Redesigning a nanobody against a Sordariales profilin

The target is a profilin from the fungal order Sordariales, and the sequence used here may cover just one domain of it. The binder is a 123-residue nanobody.

Target sequence: MAYAKSFSARYADEKTILDQLNKIFPMSTGVAIIYQRGRFICSTPRELTREESSAIKAAIKANHYDDDGL

Starting nanobody: QVQLVESGGGLVQAGGSLRLSCAASGRTSSIYRMGWFRQAPGKERESVAAISWSDGSTHYADSVKGRFTISRDNSKNTVYLQMNSLKPEDTAVYYCAALARDPDTGVLYYNYWGQGTQVTVSS

Computed backbone of the complex, before any changes:
Amino acid sequence: MAYAKSFSARYADEKTILDQLNKIFPMSTGVAIIYQRGRFICSTPRELTREESSAIKAAIKANHYDDDGL
Amino acid sequence: QVQLVESGGGLVQAGGSLRLSCAASGRTSSIYRMGWFRQAPGKERESVAAISWSDGSTHYADSVKGRFTISRDNSKNTVYLQMNSLKPEDTAVYYCAALARDPDTGVLYYNYWGQGTQVTVSS
Repeated sequence: MAYAKSFSARYADEKTILDQLNKIFPMSTGVAIIYQRGRFICSTPRELTREESSAIKAAIKANHYDDDGL
Repeated sequence: QVQLVESGGGLVQAGGSLRLSCAASGRTSSIYRMGWFRQAPGKERESVAAISWSDGSTHYADSVKGRFTISRDNSKNTVYLQMNSLKPEDTAVYYCAALARDPDTGVLYYNYWGQGTQVTVSS
């Protein structure tokens, strides 16, 4: 059974999330992403750790703040 | 839709080299990542190498690090797997796969696979 985690799409693009998931699961076929209702819903082959989830959120935040001083 | 066709497989002596090619056609702009996988008789399919379309970053299974190199032709929709220092345990059918969005479901996953190409390494 796959595990699910979602992230708000307000300040994120799918590529940022995918790049982070590929770092965690570099060659897994168990990674999938769909956009629904303002969120990216990510399927993974195991539950993300708290540290992994935080890294994804940090990458989303860093990408946003690089855009004209936000 | 994306179509993937592998080529370059064959019979080679241990210590030899082969270069596999994977030609992608169709809606190739939808591809985010390409990977090579392999399956030996009686074994589960395993990942070998992957390359990201966005930044060209690569990843390798521990069993092939230092021997195999995945690359992409910037002028073509083709991915390569250079296999050096081949061992009998590298014998398998090698598959190319693309991580792309399924246009029917909207899900982004490894949904396109090639037919496979046989690599046989004799001792």

The target's site spans a helical stretch from Glu14 to Lys23, a loop from Phe25 to Thr29, and strand residues Val31 to Tyr35 plus Phe40. Numbering runs sequentially along each chain, with no antibody scheme. All structures and binding changes come from a computational model's view of each variant's interface, and none is measured.

Each trial substitutes nanobody residues in the reference, the best design so far, and is compared with it.

Q: What does Tyr110Arg do in CDR3?

A: Predicted affinity increases. The tyrosine rests against target Thr29, whereas the arginine finds no lasting partner. Elsewhere, nanobody Tyr32 gains a hydrogen bond to target Asp19 and nanobody Arg33 gains one to the backbone of target Phe25, while some packing is lost. The benefit may therefore be indirect, coming from how the rest of the binder settles. This variant becomes the reference.

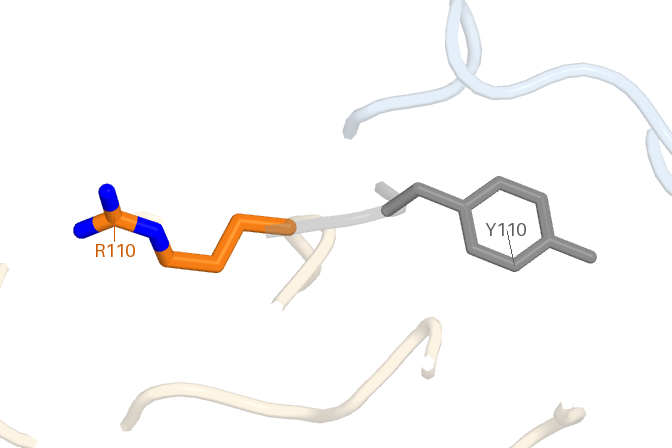
Tyr110Arg, with the old binder laid onto the new pose, the old side chain gray and the new one orange; target residues, blue in close-ups, are too distant to appear. Here and below, any dashes link polar atoms that lie close in one sampled model; the discussion ignores those that don't recur across predictions.

Q: How do the CDR3 substitutions Leu99Trp and Val107Lys fare together?

A: They are predicted to destabilize the complex greatly. In the reference, Leu99 grazes target Leu18 and Val31, and Val107 lies against target Ile34. The variant has no reliable modelled placement, so its contacts cannot be read. A bulky ring and a charge may each sit poorly beside these hydrophobic residues, but their effects cannot be separated.

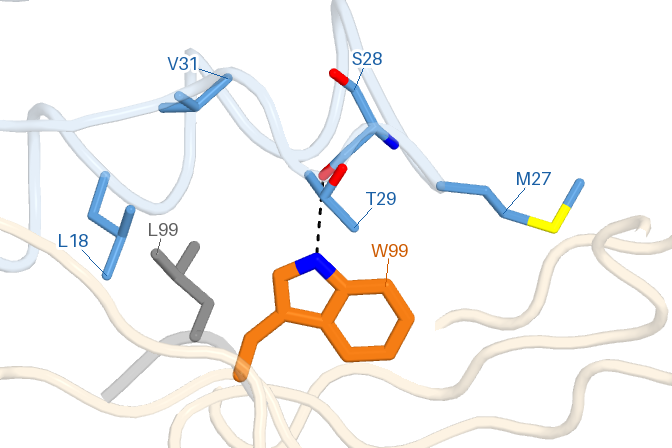
Leu99Trp with target Leu18, Met27, Ser28, Thr29 and Val31.

Q: What about Thr105Arg with Tyr109Thr, also in CDR3?

A: Predicted affinity increases sharply. Position 105 has no persistent target contact before or after. Tyr109 touches target Glu14, Leu18 and Ile33, pairing backbone to backbone with Ile33. The smaller threonine keeps the Leu18 contact and hydrogen-bonds to the Ile33 backbone.

Nearby, nanobody Gly106 gains a backbone hydrogen bond with target Tyr35 and nanobody Arg101 settles against target Glu14, although nanobody Leu108 leaves target Ile34. Removing the ring plausibly lets CDR3 lie better along the target strand, but neither substitution is tested alone. Both are carried into the new reference.

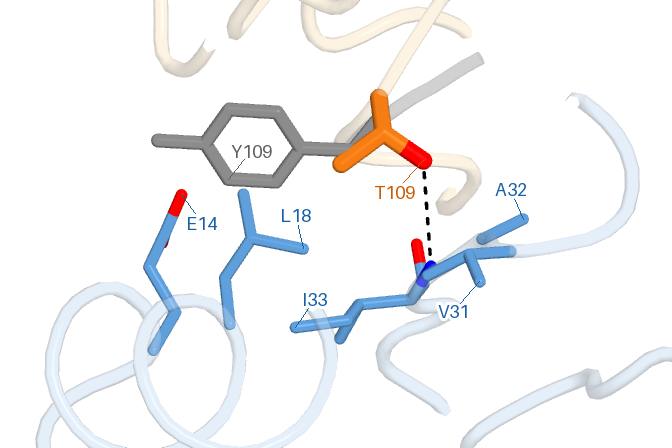
Tyr109Thr with target Glu14, Leu18, Val31, Ala32 and Ile33.

Q: What happens with Tyr32Leu in CDR1 and Leu108Phe in CDR3?

A: The pair is computed to be highly unfavorable. Leu32 keeps the tyrosine's contact with target Leu18, and its backbone hydrogen-bonds to target Asn22. Phe108 retains the leucine's contacts with target Glu14, Ile33, Tyr35 and Phe40, and adds Ile34. However, nanobody Thr109 shifts its hydrogen bond from target Ile33 to Val31, and nanobody Arg101 loses its packing against target Glu14. The added contacts may come at the price of CDR3's fit.

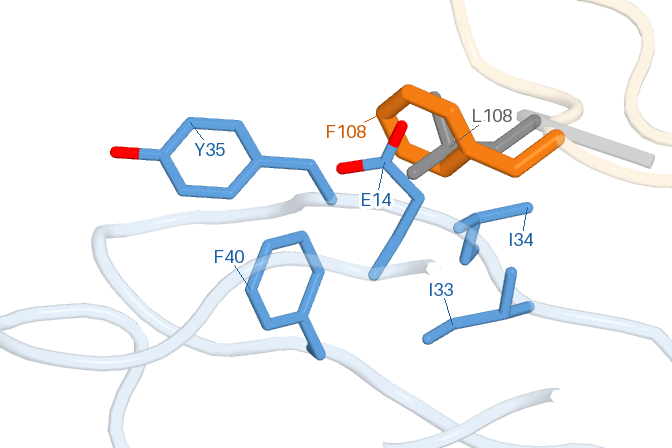
Leu108Phe with target Glu14, Ile33, Ile34, Tyr35 and Phe40.

Q: What comes of Arg33Phe in CDR1 with His59Val in CDR2?

A: Predicted affinity decreases steeply. Arg33 hydrogen-bonds to target Asn22 and to the backbone of Phe25, Pro26 and Ser28, a job that suits its long side chain tipped with hydrogen-bond donors. Phenylalanine has no such donors and instead leans on target Leu18, Asp19, Asn22 and Met27. Val59 keeps the histidine's contact with target Pro26 but loses Met27, and the whole pose shifts. Losing the polar network is a likely cause, though both substitutions may contribute.

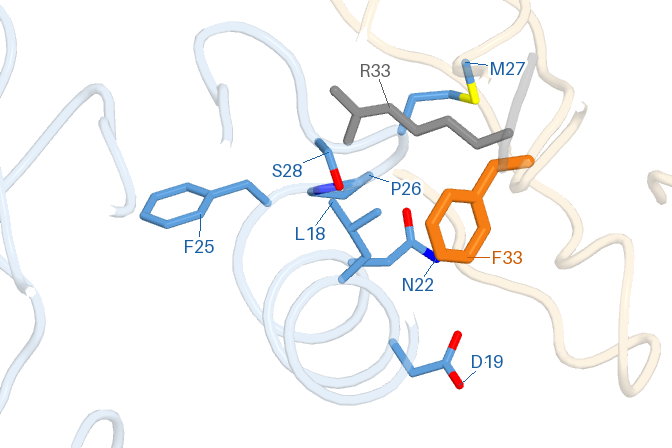
Arg33Phe with target Leu18, Asp19, Asn22 and the loop from Phe25 to Ser28.

Q: What is the effect of Gly106Phe in CDR3?

A: It is predicted to be deleterious. Both residues make the same backbone hydrogen bond with target Tyr35, so the contacts do not explain the decline. Glycine can adopt backbone shapes that other residues resist, which may matter where CDR3 meets the strand.

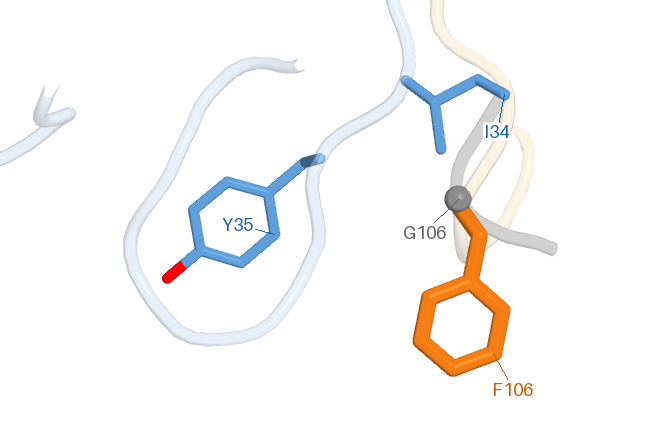
Gly106Phe with target Ile34 and Tyr35.

Q: How does the nanobody respond to Arg33Tyr with Thr109Tyr?

A: The complex is predicted to be strongly destabilized, and the model cannot place the binder with confidence. Tyrosine's single hydroxyl is unlikely to replace the arginine's bonds to the target loop. The second substitution restores a large ring where threonine bonds to the backbone of target Ile33. Either could be responsible.

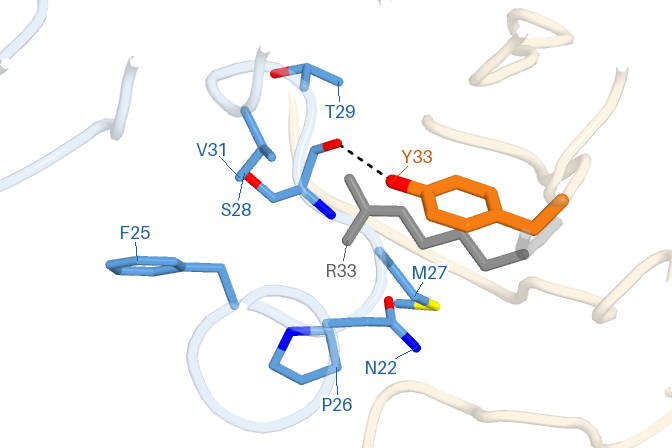
Arg33Tyr with target Asn22, Phe25 to Thr29, and Val31.

Q: What does Leu108Phe do on its own?

A: Predicted affinity decreases greatly. Phenylalanine keeps the backbone pairing with target Ile33 and still touches Glu14, Tyr35 and Phe40, but it loses the leucine's packing against Ile33. This largely hydrophobic patch seems to prefer a branched aliphatic shape to a flat ring. The substitution could by itself account for the earlier result with Tyr32Leu.

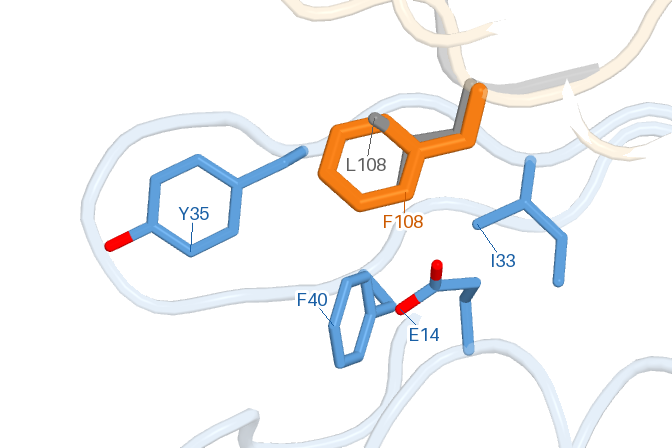
Leu108Phe with target Glu14, Ile33, Tyr35 and Phe40.

Q: And if Arg33Tyr is paired with Thr109Val?

A: This combination is computed to be very unfavorable, with no dependable pose. Valine matches threonine's size but lacks its hydroxyl, so the side chain cannot hydrogen-bond to the backbone of target Ile33. Since the arginine's bonds to the target loop are removed too, the result cannot show how much that hydroxyl matters.

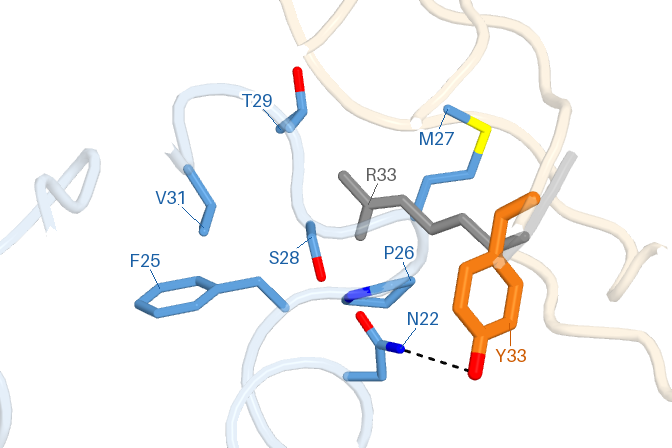
Arg33Tyr with target Asn22, Phe25 to Thr29, and Val31.

Q: What follows from Leu99Asn in CDR3?

A: A large decrease in predicted affinity follows. Leucine only brushes target Leu18, Asn22 and Val31, while asparagine makes faint contact with target Ser28 and Thr29. Nanobody Arg101 also loses its packing against target Glu14. A medium-sized hydrophobic residue here may support the shape of CDR3, which would fit the earlier tryptophan variant as well.

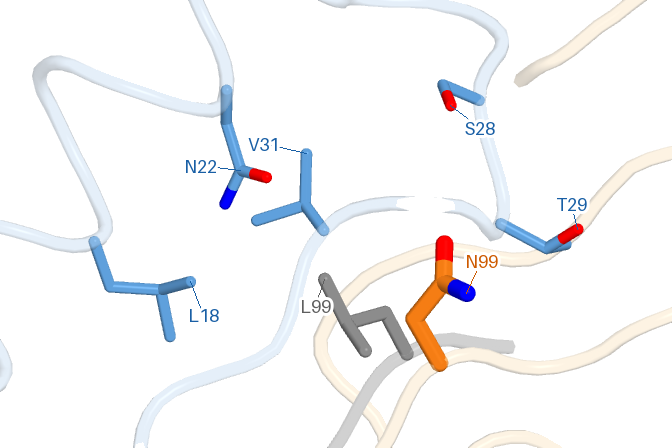
Leu99Asn with target Leu18, Asn22, Ser28, Thr29 and Val31.

Q: How does Arg33Leu fare alone?

A: It is predicted to be severely deleterious, and the binder's position becomes uncertain. Leucine's side chain offers no hydrogen bonds to target Asn22 or the loop backbone. With nothing else changed, this supports the idea that the arginine anchors the nanobody.

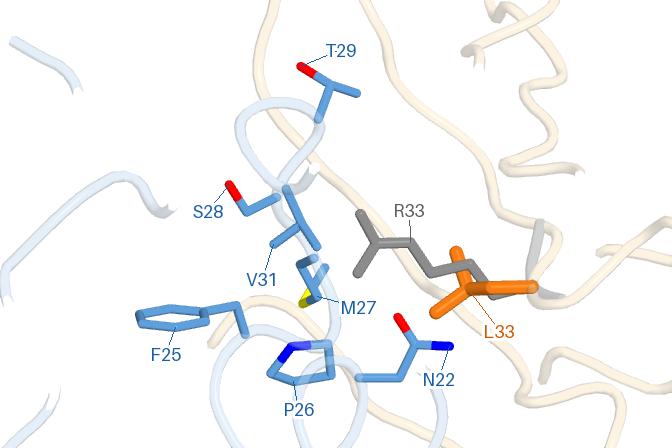
Arg33Leu with target Asn22, Phe25 to Thr29, and Val31.

Q: What about Ala50Val in CDR2 with Gly106Gln in CDR3?

A: Together they are predicted to destabilize the complex substantially. Val50 keeps the alanine's contact with target Met27 and adds Pro26. Gln106 loses the glycine's backbone hydrogen bond with target Tyr35 and only skims Ile34, Tyr35 and Gln36. That fits a preference for glycine, although the valine's share is unknown.

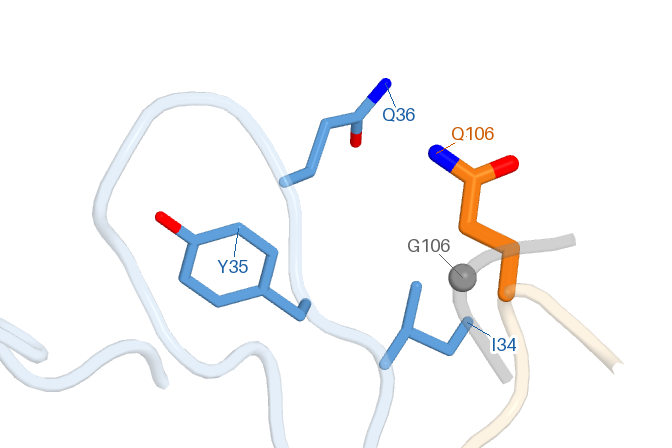
Gly106Gln with target Ile34, Tyr35 and Gln36.

Q: What do Gly106Met and Leu108Trp do to CDR3?

A: Predicted affinity decreases by a wide margin. Met106 gives up the backbone bond with target Tyr35, leaving slight contact with it and Ile34. Trp108 keeps its backbone pairing with target Ile33 but no longer packs against that residue, just as with phenylalanine alone. Extra bulk at either position may disturb the fit along the strand.

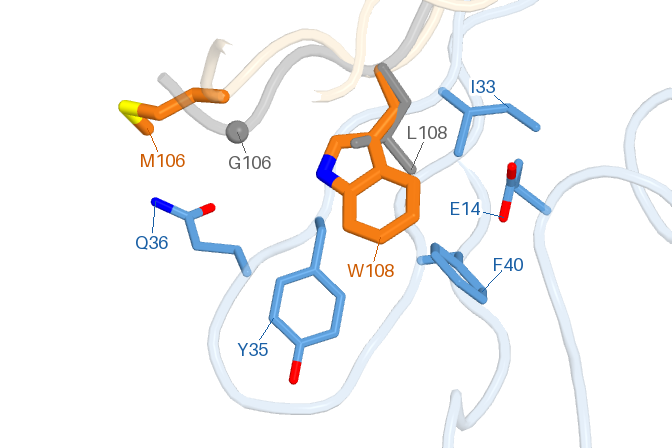
Leu108Trp and Gly106Met with target Glu14, Ile33, Tyr35, Gln36 and Phe40.

Q: How does Tyr32Leu combine with Thr109Tyr?

A: The result is computed to be markedly unfavorable. Position 32 touches target Leu18 either way. Tyr109 lies against target Leu18 and Ile33 but lacks the threonine's hydrogen bond to the Ile33 backbone, while nanobody Leu108 regains target Ile34. This partly reverses the changes seen when threonine came in, suggesting that it suits the position, though Leu32 may also carry a cost.

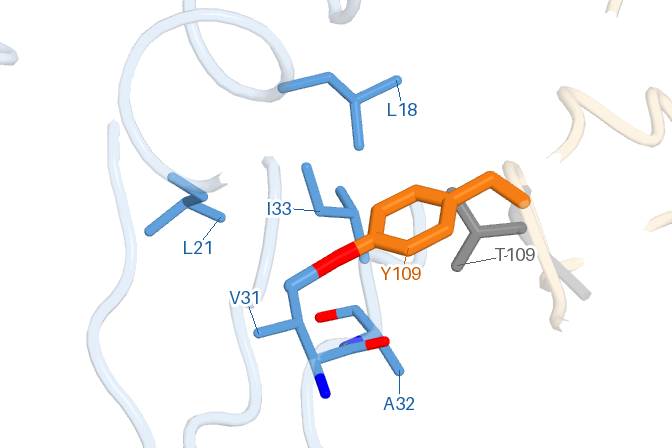
Thr109Tyr with target Leu18, Leu21, Val31, Ala32 and Ile33.

Q: What happens with Arg33Met and Leu108Lys?

A: They are predicted to be highly deleterious, and no trustworthy pose emerges. Methionine has much of arginine's reach without its hydrogen-bond donors. Lysine brings a charge to a spot near target Glu14 but otherwise lined by Ile33, Tyr35 and Phe40. Either mismatch could explain the loss.

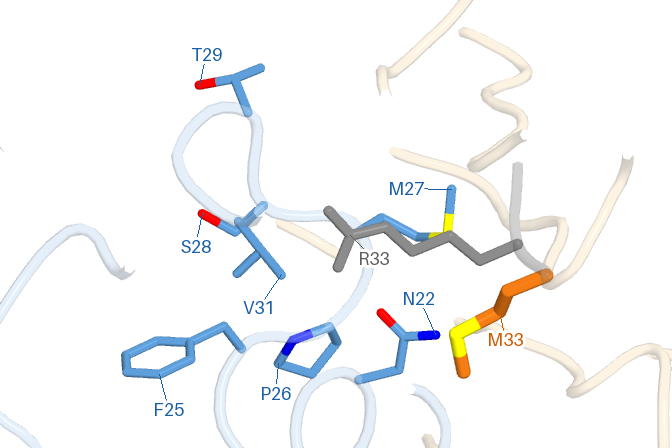
Arg33Met with target Asn22, Phe25 to Thr29, and Val31.

Q: What does Arg33Thr do?

A: Predicted affinity decreases. Threonine is polar but short, and the arginine's hydrogen bonds give way to glancing contact with target Asn22 and Pro26. The decline is milder than with leucine, for reasons the contacts leave open. Taken together, the variants suggest that this position needs both reach and hydrogen-bond donors.

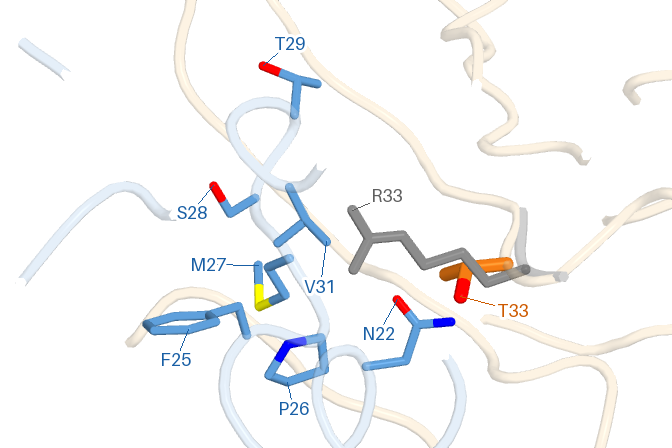
Arg33Thr with target Asn22, Phe25 to Thr29, and Val31.

The best design overall carries Thr105Arg, Tyr109Thr and Tyr110Arg. Its predicted affinity is far higher than the starting nanobody's, and its modelled interface is moderately confident.

Final nanobody: QVQLVESGGGLVQAGGSLRLSCAASGRTSSIYRMGWFRQAPGKERESVAAISWSDGSTHYADSVKGRFTISRDNSKNTVYLQMNSLKPEDTAVYYCAALARDPDRGVLTRNYWGQGTQVTVSS

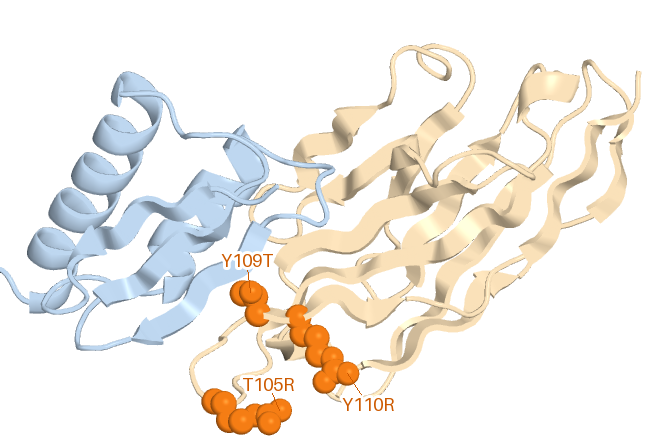
The final complex, with the target pale blue, the binder pale orange and the side chains that differ from the start as orange spheres.

For this target, the predictions favor a binder that hydrogen-bonds to exposed backbone in both the loop and the strand. At the loop, that means arginine at nanobody position 33. Along the strand, it means glycine at 106 to pair with target Tyr35, leucine at 108 to fit against target Ile33, Tyr35 and Phe40, and probably a small, polar threonine at 109. Leucine is also favored at 99, despite its light contact.

Around this core, nanobody Arg101 forms a salt bridge with target Glu14, and nanobody Tyr32 covers target Leu18. Nanobody Ser47, Ala50 and His59 meet target Met27, while nanobody Phe37, Asn111 and Trp113 meet target Thr29. These supporting positions are never varied alone, so their preferences are less certain, and the new arginines at 105 and 110 have no steady target partner. The predictions argue against short or nonpolar residues at 33, added bulk at 106, aromatic rings at 108 and probably 109, and trading backbone hydrogen bonds for more packing.